The target was the ribonuclease P protein component from Clostridiales Family XVII. Incertae Sedis.

Target sequence: MAQFQRLKRRADFGRVFRFGRTVGDRYMVLFILSNDGVASRIGFTTQRSAGSAVKRNRIRRRLRALFSLFAENVTPCGDLIILGKKPVLTEDWDRLVHSLHKLLVRAGCLKKQL

Starting minibinder sequence: HLTFPEKAEAMYDVIMEFIDKALAIIHAGPEPPAVIYRELEAAKQEVERNNPGLSPEQKAQLKGLMERMFAGYLENAAHEAKEANQ

The two are predicted to dock like this:
């Protein structure tokens, strides 16, 4: 994730949620807010209804690992949030990788296919 | 005459409340788009009732979020239809 800084503040998440566009499936939703800034930032979150704090932290950690597979191929697109739904806890890894790949393609956030 | 904090941090909790409800509606299964839209609007109104200090601008921001999530629902449904035809 060398080219991405982390979104950490709730205010930054809120701005992306309010003004960003969305692409999603049954596993996750991407919120994308283009900005005038050059720096790309990545945030990971989940639904409050996904479970306990431990389960929500697990979802966030799995999302971070998933994104790291693509980070060098994601174009600078401003602020990106990946919201993980409850199935991210237990779903097969290859299905989650396929899901994020499809969503990044649909969002127009990938460089040339490799 | 209620006041709501202007800071985006306070609005974050309101936004997450709506997102949680909206995803439950979308996840509940296939329904006609007009039904989904109506249910999303009802969820937005419920969130506004739960947070009576929201300004008109903040309510407009929730409506914008609702509209973007509805557009994402339609786009996802179209994509899944293409996969089913493969």
């Amino acid at each position: 994730m060398a080219q991405f800084q982390r979104l950490k503040r709730r205010a930054d998440f809120g701005r992306v949620f309010r003004f960003g566009r969305t692409v999603g499936d049954r596993y996750m939703v991407l919120f994308i807010l283009s900005n005038d800034g050059v720096a790309s930032r990545i945030g990971f979150t989940t639904q409050r209804s996904a479970g306990s704090a431990v389960k929500r932290n697990r979802i966030r950690r799995r999302l971070r690992a998933l994104f790291s597979l693509f980070a060098e191929n994601v174009t600078p697109c401003g602020d990106l949030i990946i919201l993980g739904k409850k199935p991210v806890l237990t779903e097969d890894w290859d299905r989650l990788v396929h899901s994020l790949h499809k969503l990044l393609v649909r969002a127009g956030c990938l460089k040339k296919q490799l | 005459h209620l006041t709501f904090p202007e800071k985006a941090e306070a609005m974050y909790d309101v936004i997450m409340e709506f997102i949680d409800k909206a995803l439950a509606i979308i996840h509940a299964g296939p329904e006609p788009p007009a039904v989904i839209y109506r249910e999303l609007e009802a969820a937005k109104q419920e969130v506004e009732r739960n947070n009576p200090g929201l300004s008109p601008e903040q309510k407009a921001q929730l409506k914008g979020l609702m509209e973007r999530m509805f557009a994402g629902y339609l786009e996802n449904a179209a994509h899944e239809a293409k996969e089913a035809n493969q």

All structures and effects described here came from computation, and none was measured in an experiment.

The first mutant combined three binder substitutions, F to E at position 4, H to D at position 27 and A to E at position 60, and was predicted to bind far better than the start. None of the old residues had touched the target consistently, nor did E4 or E60, but D27 formed a salt bridge with target K85. Binder E9 also gained contact with target R10. Added negative charge probably suited this basic surface, though no single substitution could be credited. All three were carried forward.

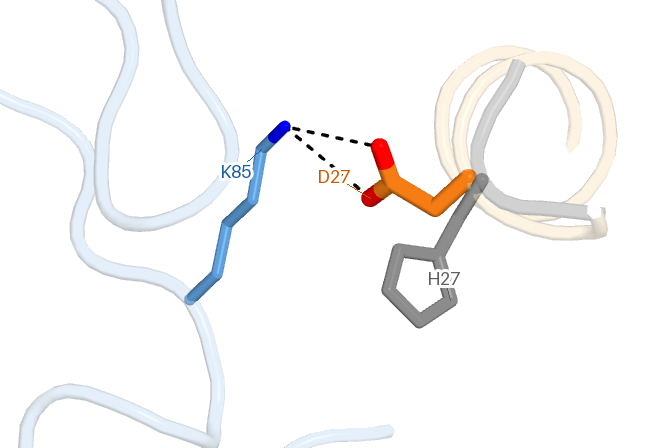
H to D at position 27 is shown with target K85, with the old side chain gray, the new one orange and the target residue blue. Throughout, dashed lines are the polar contacts of just the one model drawn; a bond that most other predictions lack is treated as absent in the text.

L to H at position 23 was expected to reduce affinity sharply relative to the best design so far. The leucine had nestled against target V29, Q47, L83 and K85. Histidine lost Q47, and the salt bridge from binder D13 to target R48 disappeared. A polar ring seemed poorly suited to this partly hydrophobic patch.

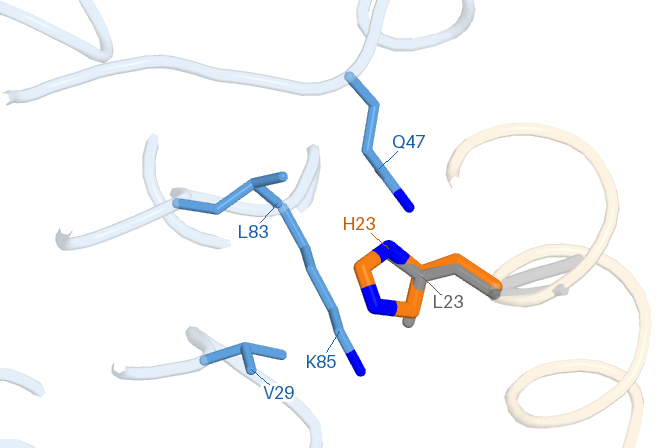
L to H at position 23 is shown with target V29, Q47, L83 and K85.

With I to Y at position 19, the mutant was predicted to bind far worse. Both residues lay against target F17 and F31, but binder D13 again lost its bridge to target R48. The bulkier tyrosine may have shifted the binder's first helix, which carried both positions.

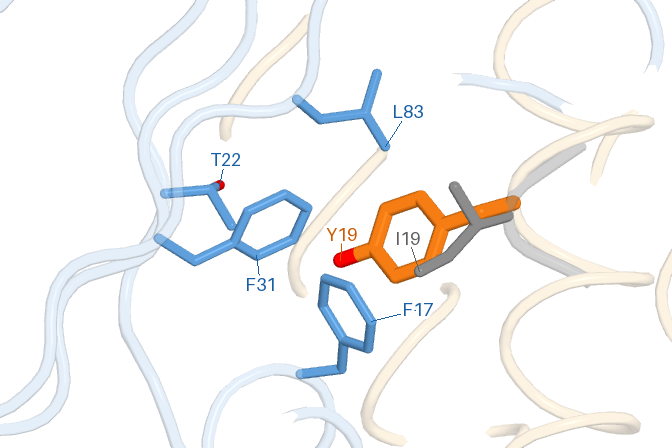
I to Y at position 19 is shown with target F17, T22, F31 and L83.

L to A at position 23 was expected to reduce affinity. Alanine no longer reached target V29 or L83 and only grazed Q47 and K85, suggesting that it was too small to fill the site. Elsewhere, binder R68 gained a hydrogen bond to the backbone of target F17, while binder E83 lost its salt bridge with target K102.

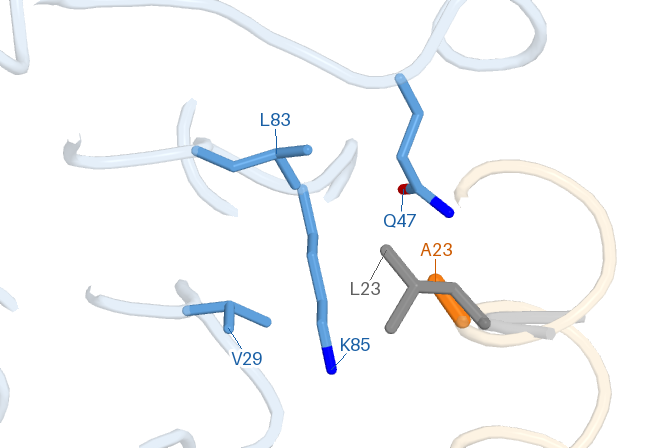
L to A at position 23 is shown with target V29, Q47, L83 and K85.

Changing D to H at position 20 gave a mutant predicted to bind much worse. Aspartate had hydrogen-bonded to both the side chain and the backbone of target S49. Histidine made neither bond and merely brushed target Q47, and binder D13 lost its bridge to target R48. The short carboxylate probably anchored the helix to this target loop.

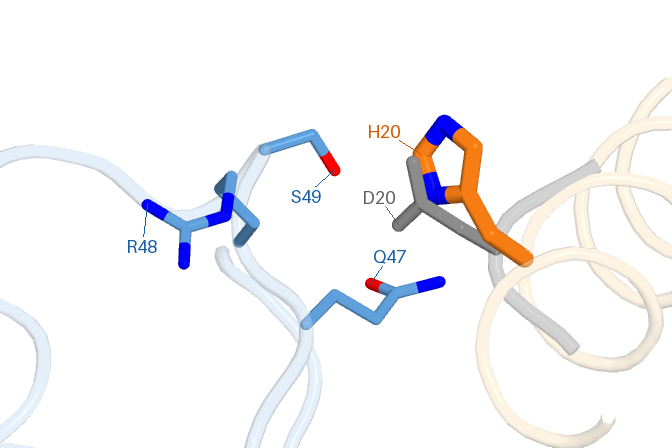
D to H at position 20 is shown with target Q47, R48 and S49.

The next mutant carried I to S at position 19, D to E at position 20 and H to Y at position 79, and was expected to reduce affinity greatly. The old residues had engaged the target's F17 and F31 pair, S49 and R106, respectively. The mutant could not be placed reliably on the target, so there were no new contacts to interpret and no way to apportion the loss.

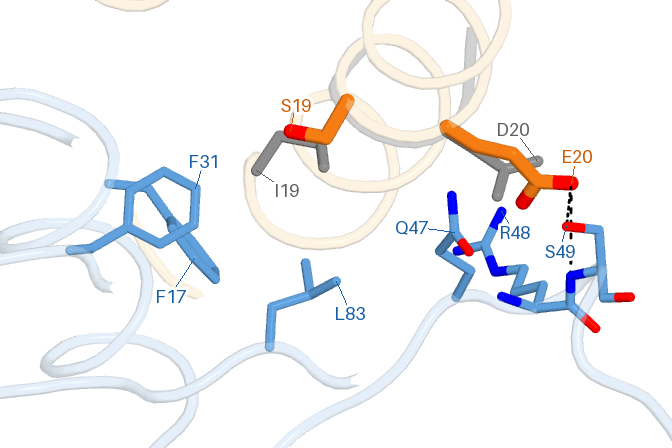
I to S at position 19 and D to E at position 20 are shown with target F17, F31, Q47, R48, S49 and L83.

A mutant with L to F at position 23 was predicted to bind worse. Phenylalanine retained target V29, L83 and K85 but lost Q47, and binder D27 no longer rested against target K85. Taken with histidine and alanine, this suggested that leucine's shape mattered as well as its hydrophobicity.

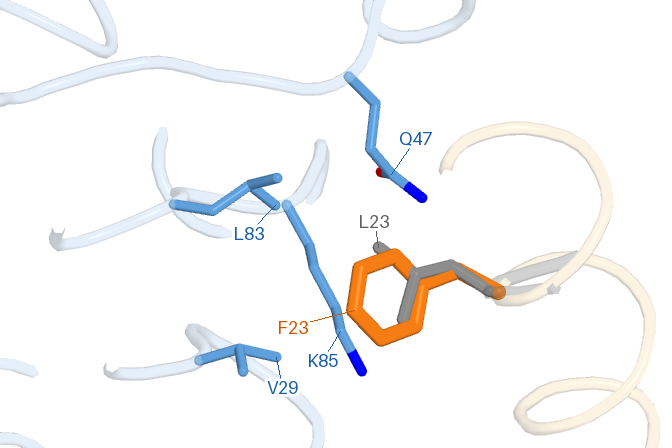
L to F at position 23 is shown with target V29, Q47, L83 and K85.

For I to K at position 19, a large reduction in affinity was expected. No dependable binding arrangement emerged, plausibly because a charged group would be costly to bury where isoleucine had met target F17 and F31. The first mutant remained the best design so far.

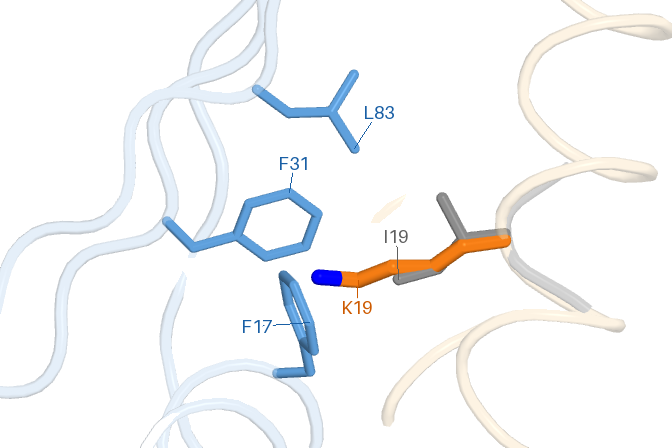
I to K at position 19, overlaid on the earlier design's pose, is shown with target F17, F31 and L83.

N to R at position 76, in the binder's third helix, was expected to enhance affinity greatly and was kept. Asparagine had hydrogen-bonded to target R106. Arginine instead lay against target G24 and D25, while binder E75 gained a salt bridge with R106. These gains apparently outweighed the cost of bringing a positive charge near target K85.

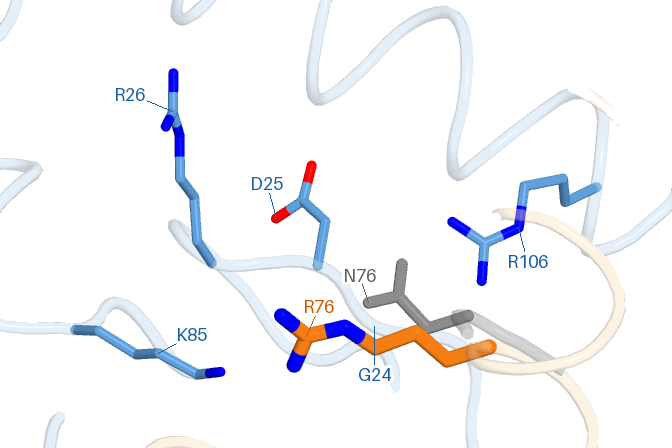
N to R at position 76 is shown with target G24, D25, R26, K85 and R106.

A to D at position 8 left predicted binding about the same and was not kept. Aspartate touched target A11, just as alanine had, and its charge found no partner in this design.

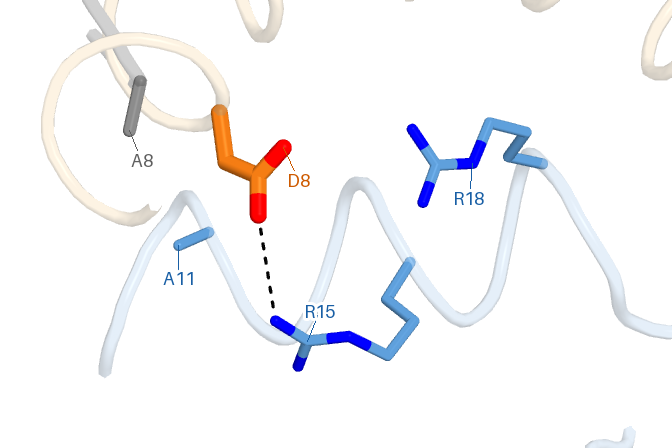
A to D at position 8 is shown with target A11, R15 and R18.

The mutant with I to Y at position 15 was predicted to bind better and became the best design so far. Tyrosine preserved isoleucine's contacts with target G14 and F17 and extended to R18. Glycine has no side chain, so G14 probably left room for the ring along the target helix. Binder R68 also gained contact with target R18 and a hydrogen bond to the backbone of F17, while binder E9 lost touch with target R10.

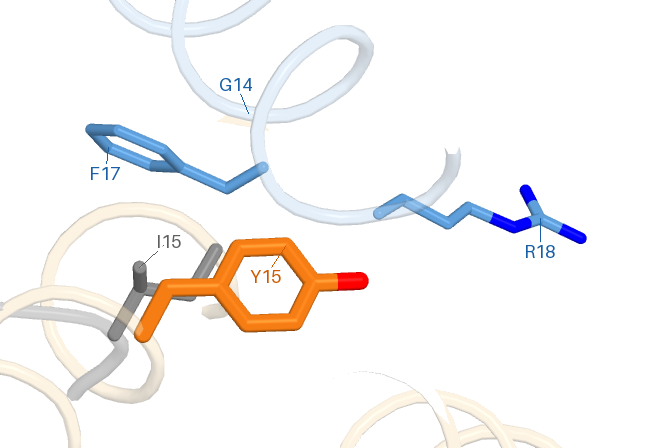
I to Y at position 15 is shown with target G14, F17 and R18.

A to D at position 8, made in the design containing Y15, was expected to enhance affinity and was carried forward. Where alanine had touched only target A11, aspartate also met G14 and R15 and formed a salt bridge with R18. Binder M16 gained contact with target R48, and binder R68 lost contact with R18. Only position 15 distinguished this mutant from the earlier aspartate mutant, so the tyrosine may have positioned R18 for pairing. The value of a substitution can depend on its neighbors.

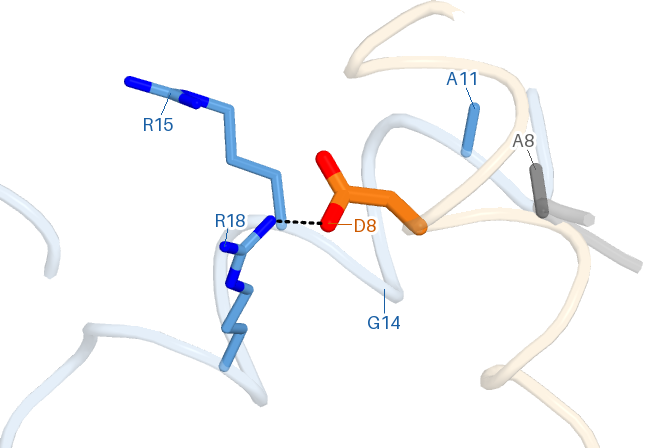
A to D at position 8 is shown with target A11, G14, R15 and R18.

With K to W at position 7, the mutant was predicted to bind worse. Lysine had made no consistent contact, whereas tryptophan leaned on target R18. However, target R48 lost both its bridge to binder D13 and its contact with binder M16, so the added contact probably came at the expense of more useful ones.

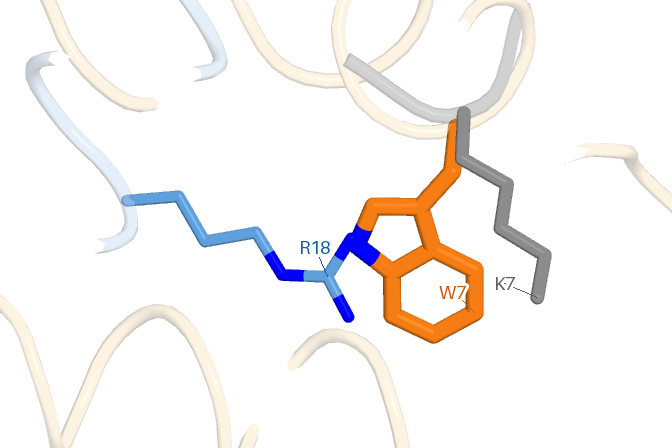
K to W at position 7 is shown with target R18.

E to Y at position 9 was expected to leave affinity essentially unchanged and was set aside. Glutamate had touched target A11, and tyrosine reached R10 as well. The extra packing may have been minor, or offset by the loss of negative charge near a basic surface.

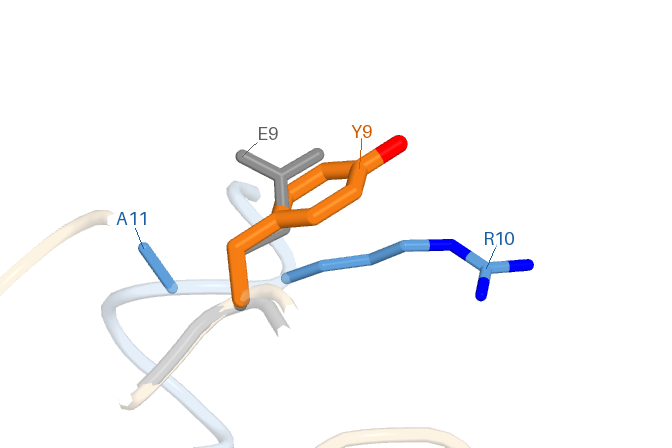
E to Y at position 9 is shown with target R10 and A11.

The mutant carrying H to Y at position 79 was predicted to bind about as well as the best design so far, and histidine stayed. Either ring rested against target R106. This hinted that positions 19 and 20 had caused the loss when all three changed together, although the surrounding design had since been altered.

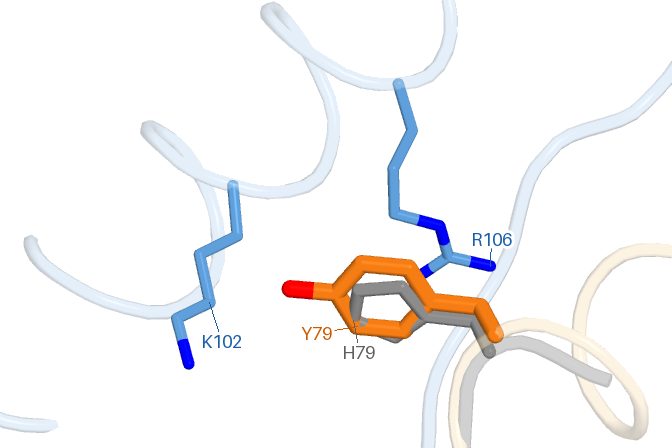
H to Y at position 79 is shown with target K102 and R106.

E to D at position 75 made no appreciable difference to expected affinity and was not adopted. The shorter acid maintained the salt bridge with target R106. Binder D20 lost a hydrogen bond to target Q47, apparently at little cost.

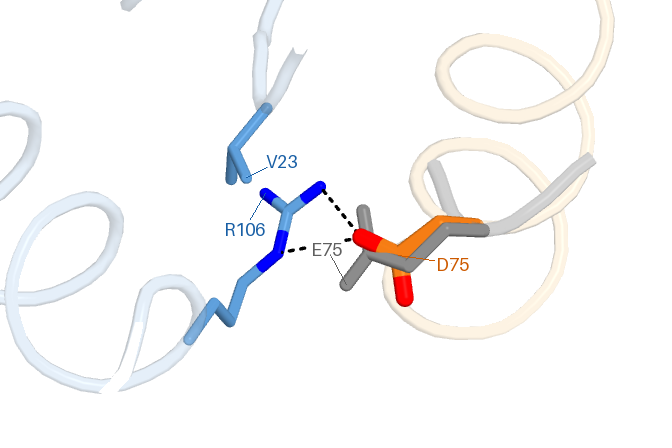
E to D at position 75 is shown with target V23 and R106.

After A to G at position 24, predicted binding was much the same, so alanine was retained. Both residues only skimmed target Q47, suggesting that this position contributed little to the interface.

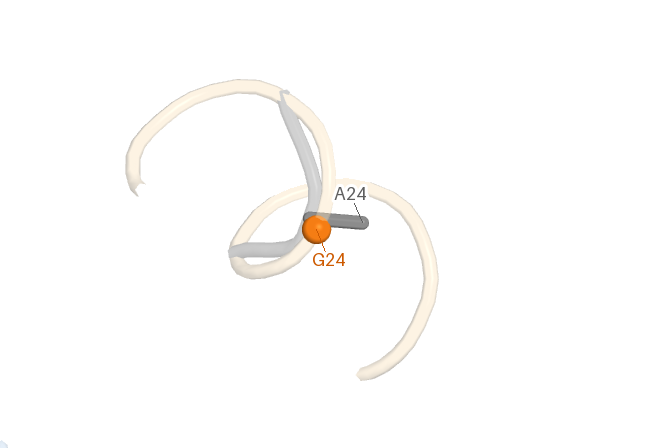
A to G at position 24 is shown with no target residue near enough to draw.

E to T at position 17 was expected to neither enhance nor reduce affinity and was not kept. Glutamate had scarcely reached target R48, whereas threonine hydrogen-bonded to it. The contacts did not explain why that bond brought no benefit.

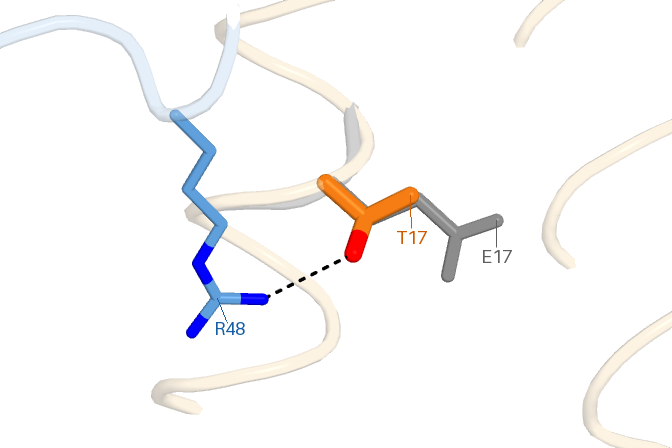
E to T at position 17 is shown with target R48.

With E to L at position 75, the mutant was predicted to bind about equally well, and glutamate stayed. Leucine gave up the salt bridge with target R106 and made only glancing contact with target V23. The bridge therefore seemed dispensable here, which cast doubt on it as the main reason for the earlier gain with binder R76.

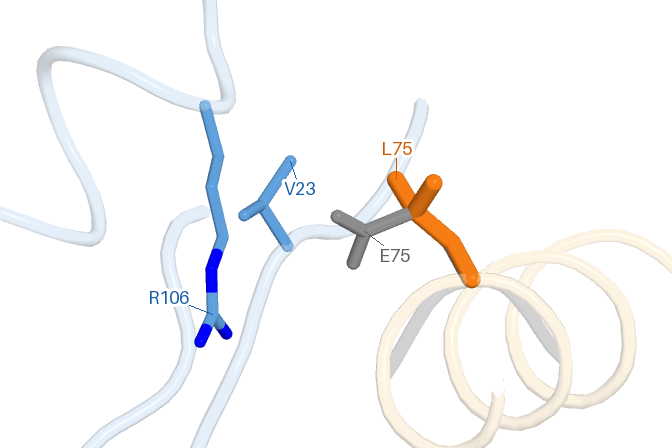
E to L at position 75 is shown with target V23 and R106.

The best design overall was predicted to bind far better than the start, and its interface was modelled with confidence. It carried F to E at position 4, A to D at position 8, I to Y at position 15, H to D at position 27, A to E at position 60 and N to R at position 76.

Final sequence: HLTEPEKDEAMYDVYMEFIDKALAIIDAGPEPPAVIYRELEAAKQEVERNNPGLSPEQKEQLKGLMERMFAGYLERAAHEAKEANQ

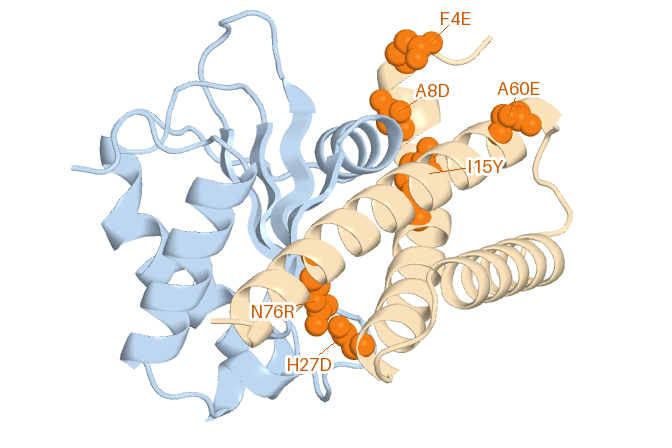
The whole final complex is shown with the target pale blue, the binder pale orange and the side chains that differ from the start as orange spheres.

Taken together, the predictions favored a binder whose first helix combined closely fitted hydrophobic residues with acidic ones. Among the side chains tried, they preferred isoleucine at position 19 against target F17 and F31, leucine at 23 against target V29 and L83, and aspartate at 20 bonding to target S49. Tyrosine at 15 suited the surface over target G14, F17 and R18, and aspartate at 8 helped once that tyrosine was present. In the final model, binder E4 and D8 paired with target R18, binder D13 with target R10 and R48, and binder D27 with target K85. On the third helix, the predictions favored arginine at 76 beside target G24 and D25, while binder E83 paired with target K102.

Binder positions 9, 17, 24, 75 and 79 tolerated the alternatives tried without gaining from them. The predictions argued against a bulky ring or a positive charge at 19, a ring or a very small side chain at 23, histidine at 20 and tryptophan at 7. Several mutants predicted to bind worse also lost the bridge from binder D13 to target R48, so it appeared worth preserving, although it was never tested on its own.